Client: My target is the sunflower non-specific lipid-transfer protein AP10: ITCNDVTGNLTPCLPYLRSGGKPTPACCAGAKKLLGATRTQADRRTACKCAKTAAPQLKVRPDMASSLPGKCGISTSIPINPNVNCNTIP

My starting binder is this nanobody: QLQLQESGPGLVKPSETLSLTCTVSGGSDFFVASWYGWIRQPPGKGLEWIGHIFHGVFPDYNPSLENRVTISVDTSKNQFSLKLSSVTAADTAVYYCARTRFSDDTGGPEIVRGQGTLVTVSS

Predicted starting complex, target first:
């Protein structure tokens, strides 16, 4: 997985992540696709690092990011917050 | 290998619009999930970020310039552009186009720049 894969799959979420509201079906599909594409520990850690670096550059609201799995019906054990240590993700 | 090439007039009159084009080559799907933008270096000064556009559709601009700057993408020509309106002598600089993405290993920025083009604002 690459940083382009991470940011590309989550691009439909940007209006939600920047401004709030509800994620679109396209946003949720992208989030689910990214989850399925991160099959190894290395993939999940890479995705974490890319997302942490890109989020401030794209003006992503941390509260919208943390709420996204729940709003899309995605079950995940991985915490989504700006303080996560990406090297601790299983 | 990704290449970026600036083009446009080297001389612009005060109060007019500076217009530059960057042609992107050496690959495919250039504007997807990437930041393409412009930086400049006035004579004897440091680099100044002008703005960029993410994924071809989400622009962000330097707040000091945002009322005068527009960045646009033409995906059919693999080009993106800078328009800076109402220029003065202070806008004389070397202008560079650039692509940013983030390293898969570190998450840190990786930047590819064009060679730059001098634009002089003069009567």
């Amino acid at each position: 997985i690459t940083c382009n894969d991470v940011t590309g799959n989550l691009t439909p979420c940007l209006p939600y992540l920047r401004s709030g509201g509800k994620p679109t079906p396209a946003c949720c599909a992208g989030a689910k696709k990214l989850l399925g594409a991160t099959r190894t520990q290395a993939d999940r850690r890479t995705a974490c690092k890319c997302a942490k670096t890109a989020a401030p550059q794209l003006k992503v609201r941390p509260d919208m990011a943390s709420s996204l799995p729940g709003k899309c019906g995605i079950s995940t054990s991985i915490p989504i917050n700006p303080n996560v240590n990406c090297n601790t993700i299983p | 290998q990704l290449q970026l090439q600036e083009s446009g007039p080297g001389l612009v009159k005060p109060s007019e619009t500076l217009s530059l084009t960057c042609t992107v080559s050496g690959g495919s799907d250039f504007f997807v999930a990437s930041w393409y933008g412009w930086i400049r270096q006035p004579p004897g000064k440091g680099l100044e970020w002008i703005g960029h556009i993410f994924h071809g559709v989400f622009p962000d601009y330097n707040p000091s310039l945002e009322n005068r700057v527009t960045i646009s993408v033409d995906t059919s020509k693999n080009q993106f552009s800078l328009k800076l309106s109402s220029v003065t002598a202070a806008d004389t600089a070397v202008y560079y186009c650039a692509r940013t993405r983030f390293s898969d290993d570190t998450g840190g920025p990786e930047i590819v720049r064009g060679q730059g083009t001098l634009v002089t604002v003069s009567s």

How does it sit on the target?

Consultant: It has no reliably predicted position. All structures and binding effects here are computed rather than measured, and may be mistaken. Residues are numbered sequentially along each chain, without an antibody numbering scheme. Each trial edits the best design so far, called the template.

Client: What does R101F in CDR3 do?

Consultant: It is expected to hurt, so R101 stays. Neither version can be placed on the target with confidence, which leaves no contacts to explain the difference.

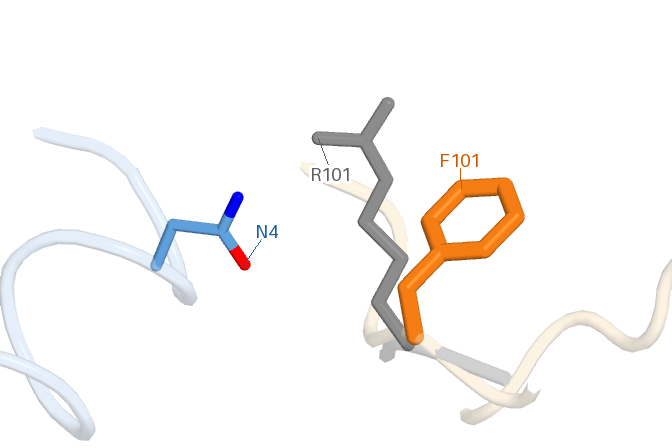
R101F near target N4, with the old side chain gray, the new one orange and target residues blue. In every panel, a dashed line is a polar contact in that particular model; a bond that most other predictions lack is treated as absent in the text.

Client: And T100Q, next door?

Consultant: Predicted affinity increases, and T100Q enters the template. The binder now has a credible pose, in which Q100 hydrogen-bonds to Q57 on a target helix. Glutamine's longer side chain may reach a partner that threonine cannot.

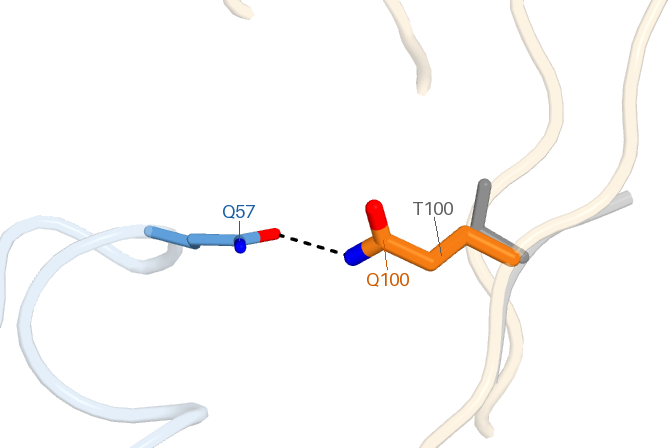
T100Q beside target Q57.

Client: How does A33F in CDR1 fare?

Consultant: It is expected to hurt badly. A33 rests against target T7, whereas with phenylalanine the whole pose becomes uncertain. This template may accommodate the ring poorly, but the contacts do not establish why.

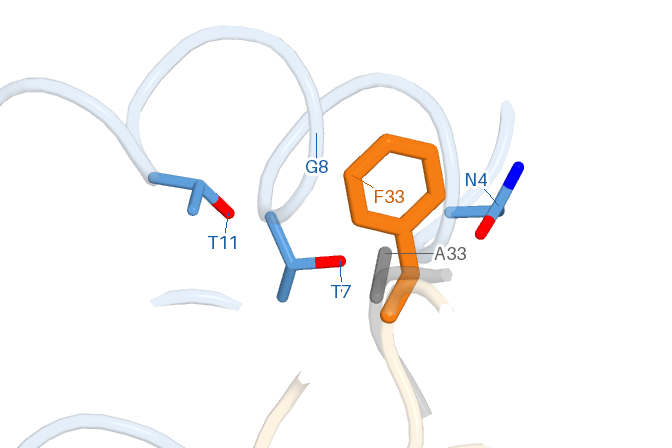
A33F with target N4, T7, G8 and T11.

Client: What about D104G in CDR3?

Consultant: Predicted affinity decreases sharply. D104 lies against target T2 and hydrogen-bonds to the backbone of target C3; the glycine variant has no dependable placement. Removing the side chain probably costs an anchor and loosens the loop.

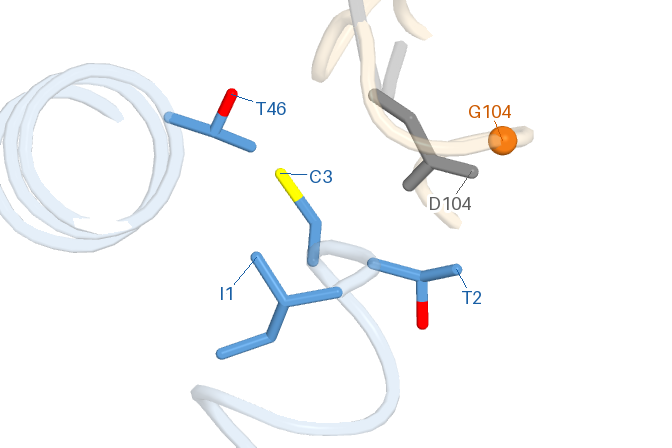
D104G with target I1, T2, C3 and T46.

Client: And P109L, further along that loop?

Consultant: Predicted affinity increases greatly, so P109L joins T100Q in the template. Proline makes no lasting contact, while leucine nestles against target T53 and Q57, plausibly covering their nonpolar portions. Hydrogen bonds also appear from binder W35 to the target Q57 backbone, and from the backbones of binder P59 and F102 to target R18 and N4, respectively. Some packing against target A54, T7 and T2 is given up.

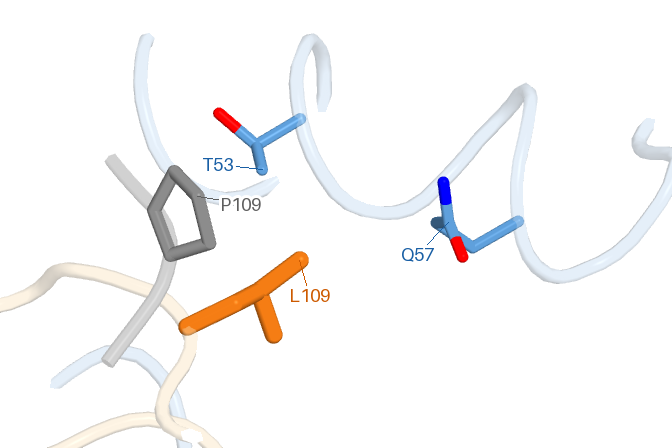
P109L beside target T53 and Q57.

Client: What happens with D60N in CDR2?

Consultant: This edit is expected to hurt. D60 forms a salt bridge with target R18 and leans on target K59. Neutral asparagine keeps the K59 contact and hydrogen-bonds to the target P56 backbone, but that apparently cannot replace the salt bridge. Binder Q100 also loses its hydrogen bond to target Q57.

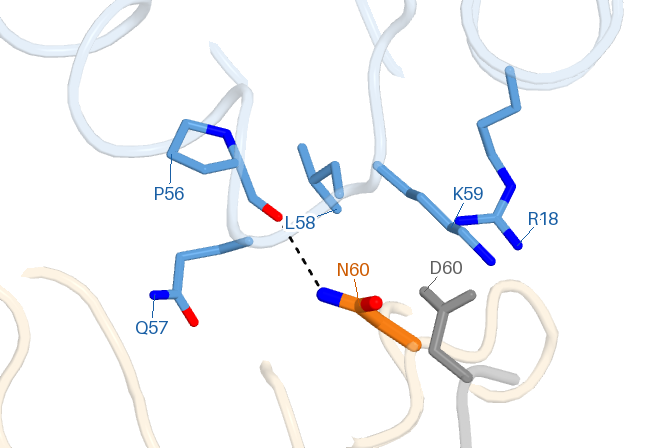
D60N with target R18, P56, Q57 and K59.

Client: How about R101L in CDR3?

Consultant: Predicted affinity decreases. R101 only grazes target N4, and leucine finds no steady partner. However, binder F102 and D104 lose their hydrogen bonds to N4, and binder W35 loses its bond to target Q57. Arginine may therefore matter indirectly, by supporting the loop's shape.

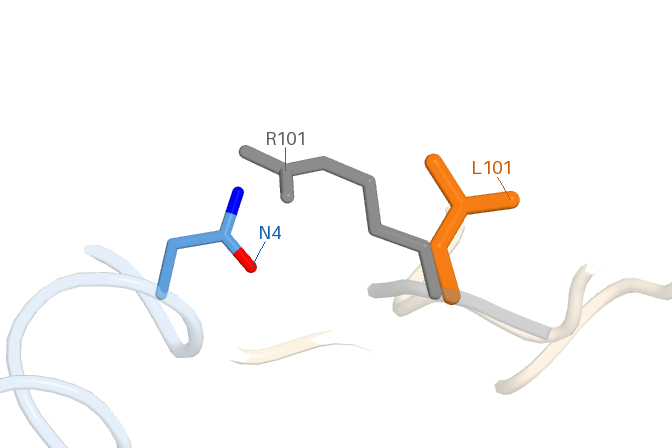
R101L near target N4.

Client: What does L109K do?

Consultant: It is expected to hurt considerably. Lysine merely brushes target T53 and Q57, where leucine packs, and binder W35 and P59 lose their hydrogen bonds to the target. A flexible, charged chain seems a poor substitute for branched hydrocarbon here.

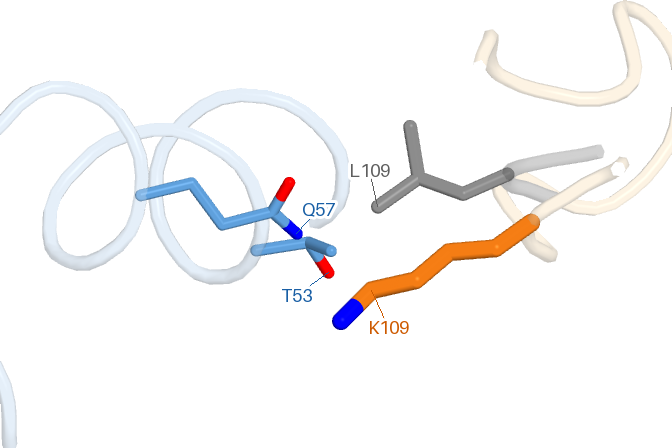
L109K beside target T53 and Q57.

Client: And F54I in CDR2?

Consultant: There is a large decrease in predicted affinity. F54 spans target L14 and L58, whereas isoleucine reaches only L58, and the surrounding hydrogen bonds rearrange. Hydrophobicity alone appears insufficient: bridging both leucines probably takes the ring's reach.

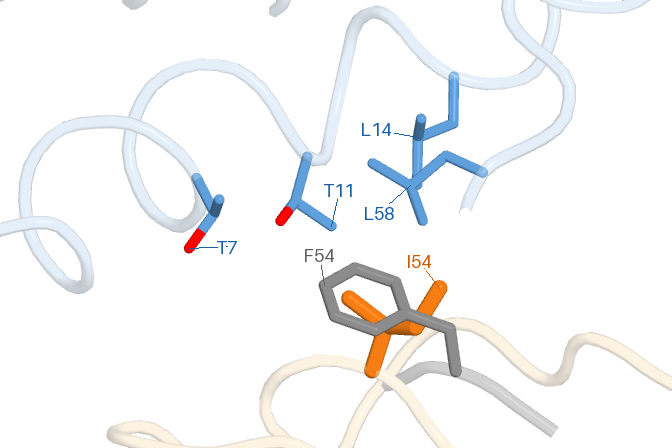
F54I with target T7, T11, L14 and L58.

Client: What about A33Y in CDR1?

Consultant: Predicted affinity is essentially unchanged, and the template keeps alanine. A33 now only skims target N4 and T7, while tyrosine settles against target G8 and T11 for no net benefit. So a ring can fit here. Phenylalanine's result comes from an earlier template, which means the difference cannot be credited to tyrosine's hydroxyl alone.

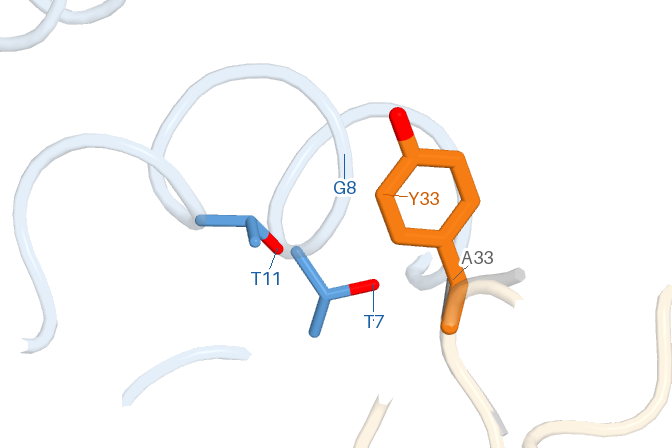
A33Y with target T7, G8 and T11.

Client: How does D60Q compare with the template?

Consultant: Predicted affinity decreases steeply. Glutamine still touches target K59 but lacks the charge for a salt bridge with target R18. Binder F58 also loses its packing against R18, suggesting that aspartate holds the arginine in place for its neighbors.

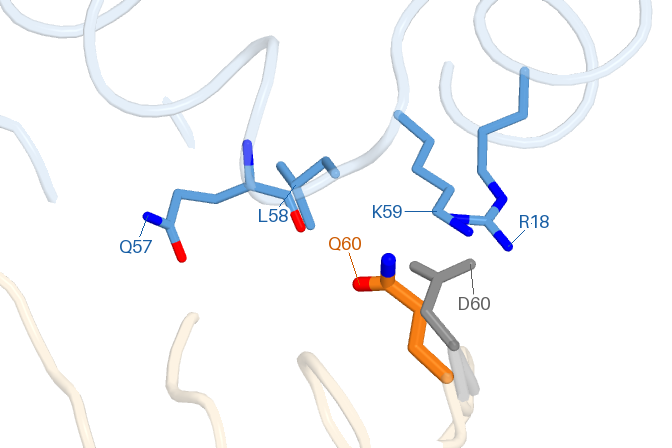
D60Q with target R18, Q57, L58 and K59.

Client: And F54D?

Consultant: It is expected to hurt severely. The ring that covers target L14 and L58 is gone, and no clear pose remains. Burying a carboxylate between leucines would likely be costly, since it must shed water without gaining a polar partner.

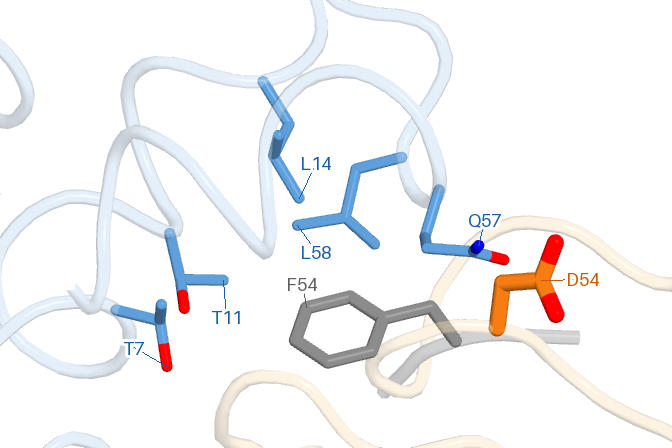
F54D with target T7, T11, L14, Q57 and L58.

Client: What does D60E do?

Consultant: Predicted affinity decreases greatly, even though the charge is kept. Glutamate forms its salt bridge with target K59 instead of R18, and binder F58 and P59 lose their R18 contacts too. Together with the two amide variants, this suggests that the position needs both a negative charge and aspartate's short reach.

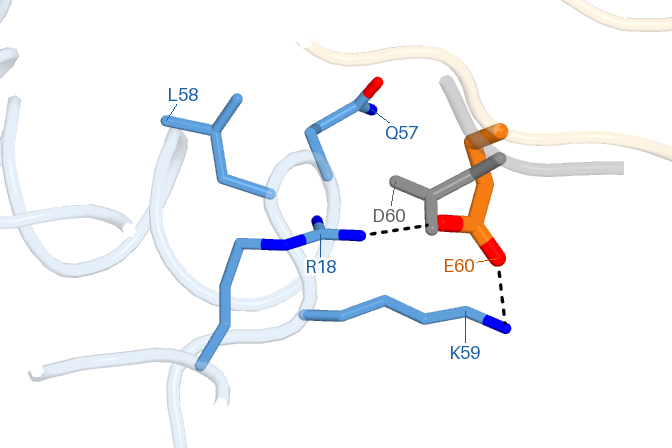
D60E with target R18, Q57, L58 and K59.

Client: How about F58M, also in CDR2?

Consultant: This is expected to hurt a great deal. F58 lies across target L14, P15 and R18, and with methionine the binder's placement is unresolved. A broad, rigid ring probably covers that helical surface better than a narrow, flexible chain.

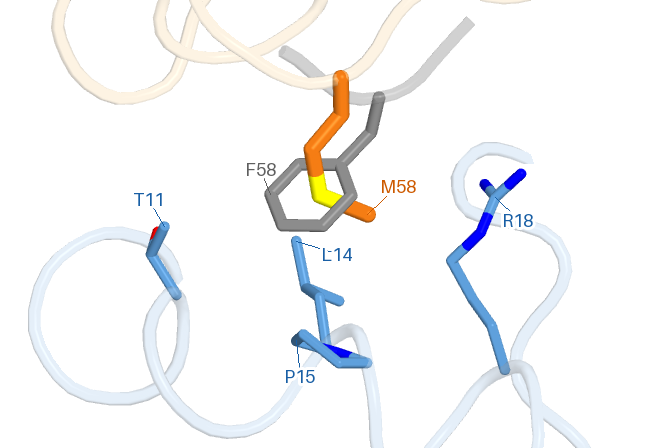
F58M with target T11, L14, P15 and R18.

Client: And P59E beside it?

Consultant: Predicted affinity decreases sharply, leaving no trustworthy pose. P59 hydrogen-bonds to target R18 through its backbone, which glutamate could do in principle. Proline's contribution may therefore be rigidity, holding CDR2 so that binder F58, P59 and D60 meet the arginine together.

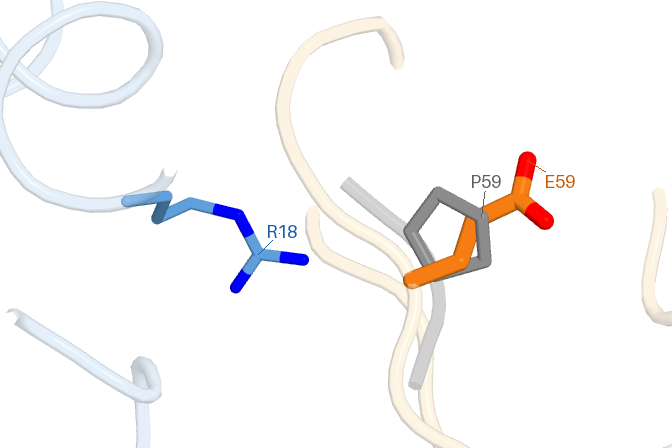
P59E laid onto the template's pose, beside target R18.

Client: What happens with L109S in CDR3?

Consultant: It is expected to hurt substantially. Serine makes no persistent contact where leucine meets target T53 and Q57, and binder W35, F102 and D104 lose hydrogen bonds to the target. Alongside proline and lysine, this points to a need for a projecting nonpolar side chain.

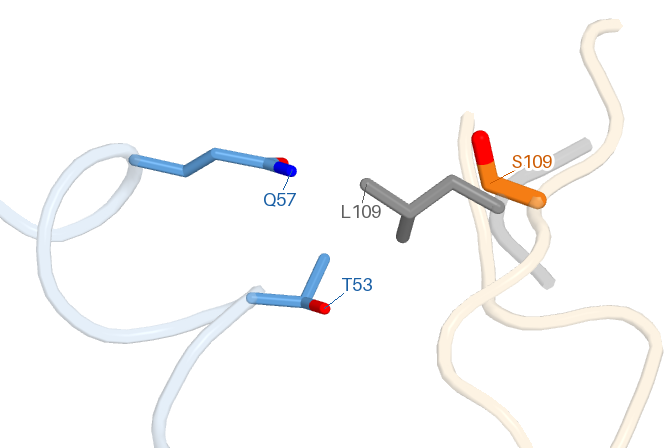
L109S beside target T53 and Q57.

Client: And A33G in CDR1?

Consultant: It is expected to help, and A33G enters the template. Alanine lightly touches target N4 and T7, while glycine just brushes N4. These contacts do not explain the gain, though extra backbone freedom might let the loop settle more comfortably.

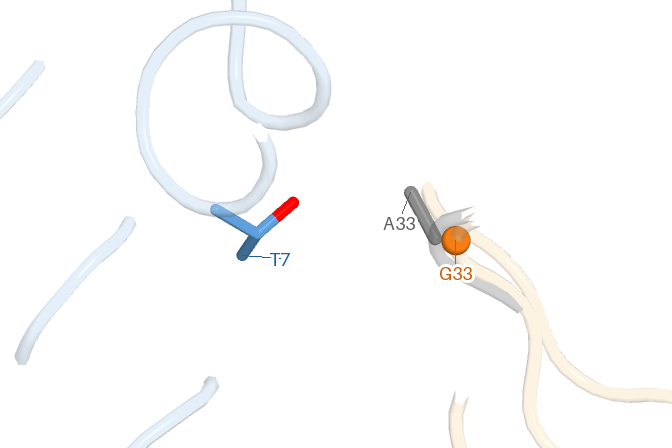
A33G near target T7.

Client: Which design comes out best overall?

Consultant: The one carrying A33G/T100Q/P109L, with a confidently modelled interface and predicted affinity far above the start. Its sequence is: QLQLQESGPGLVKPSETLSLTCTVSGGSDFFVGSWYGWIRQPPGKGLEWIGHIFHGVFPDYNPSLENRVTISVDTSKNQFSLKLSSVTAADTAVYYCARQRFSDDTGGLEIVRGQGTLVTVSS

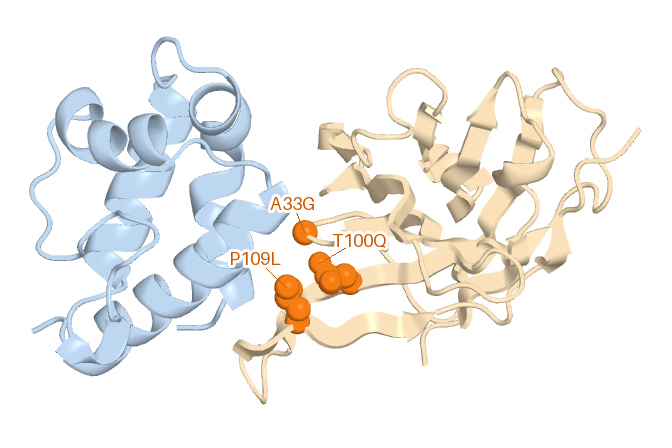
The whole final complex, with the target pale blue, the binder pale orange and A33G/T100Q/P109L marked as orange spheres.

Client: So what does this target want from a binder?

Consultant: In CDR2, the predictions favor aromatic rings on the target's helices: F54 across target L14 and L58, and F58 across target L14, P15 and R18. They also favor proline at binder position 59 and aspartate at 60, which engage that same arginine.

Target Q57 is another hub. Binder W35 and H52 hydrogen-bond to its backbone, though neither is varied here. Glutamine at binder position 100 adds a hydrogen bond, and leucine at 109 covers both Q57 and target T53. Near the target's N-terminus, binder F102 supplies packing and joins D104 in hydrogen-bonding to target N4. Glycine at binder position 33 and arginine at 101 are preferred despite little direct contact.

The predictions argue against replacing the rings at binder positions 54 and 58 with nonaromatic chains, putting glutamate at 59, changing the charge or length at 60, stripping the side chain from 104, or making 109 polar or charged.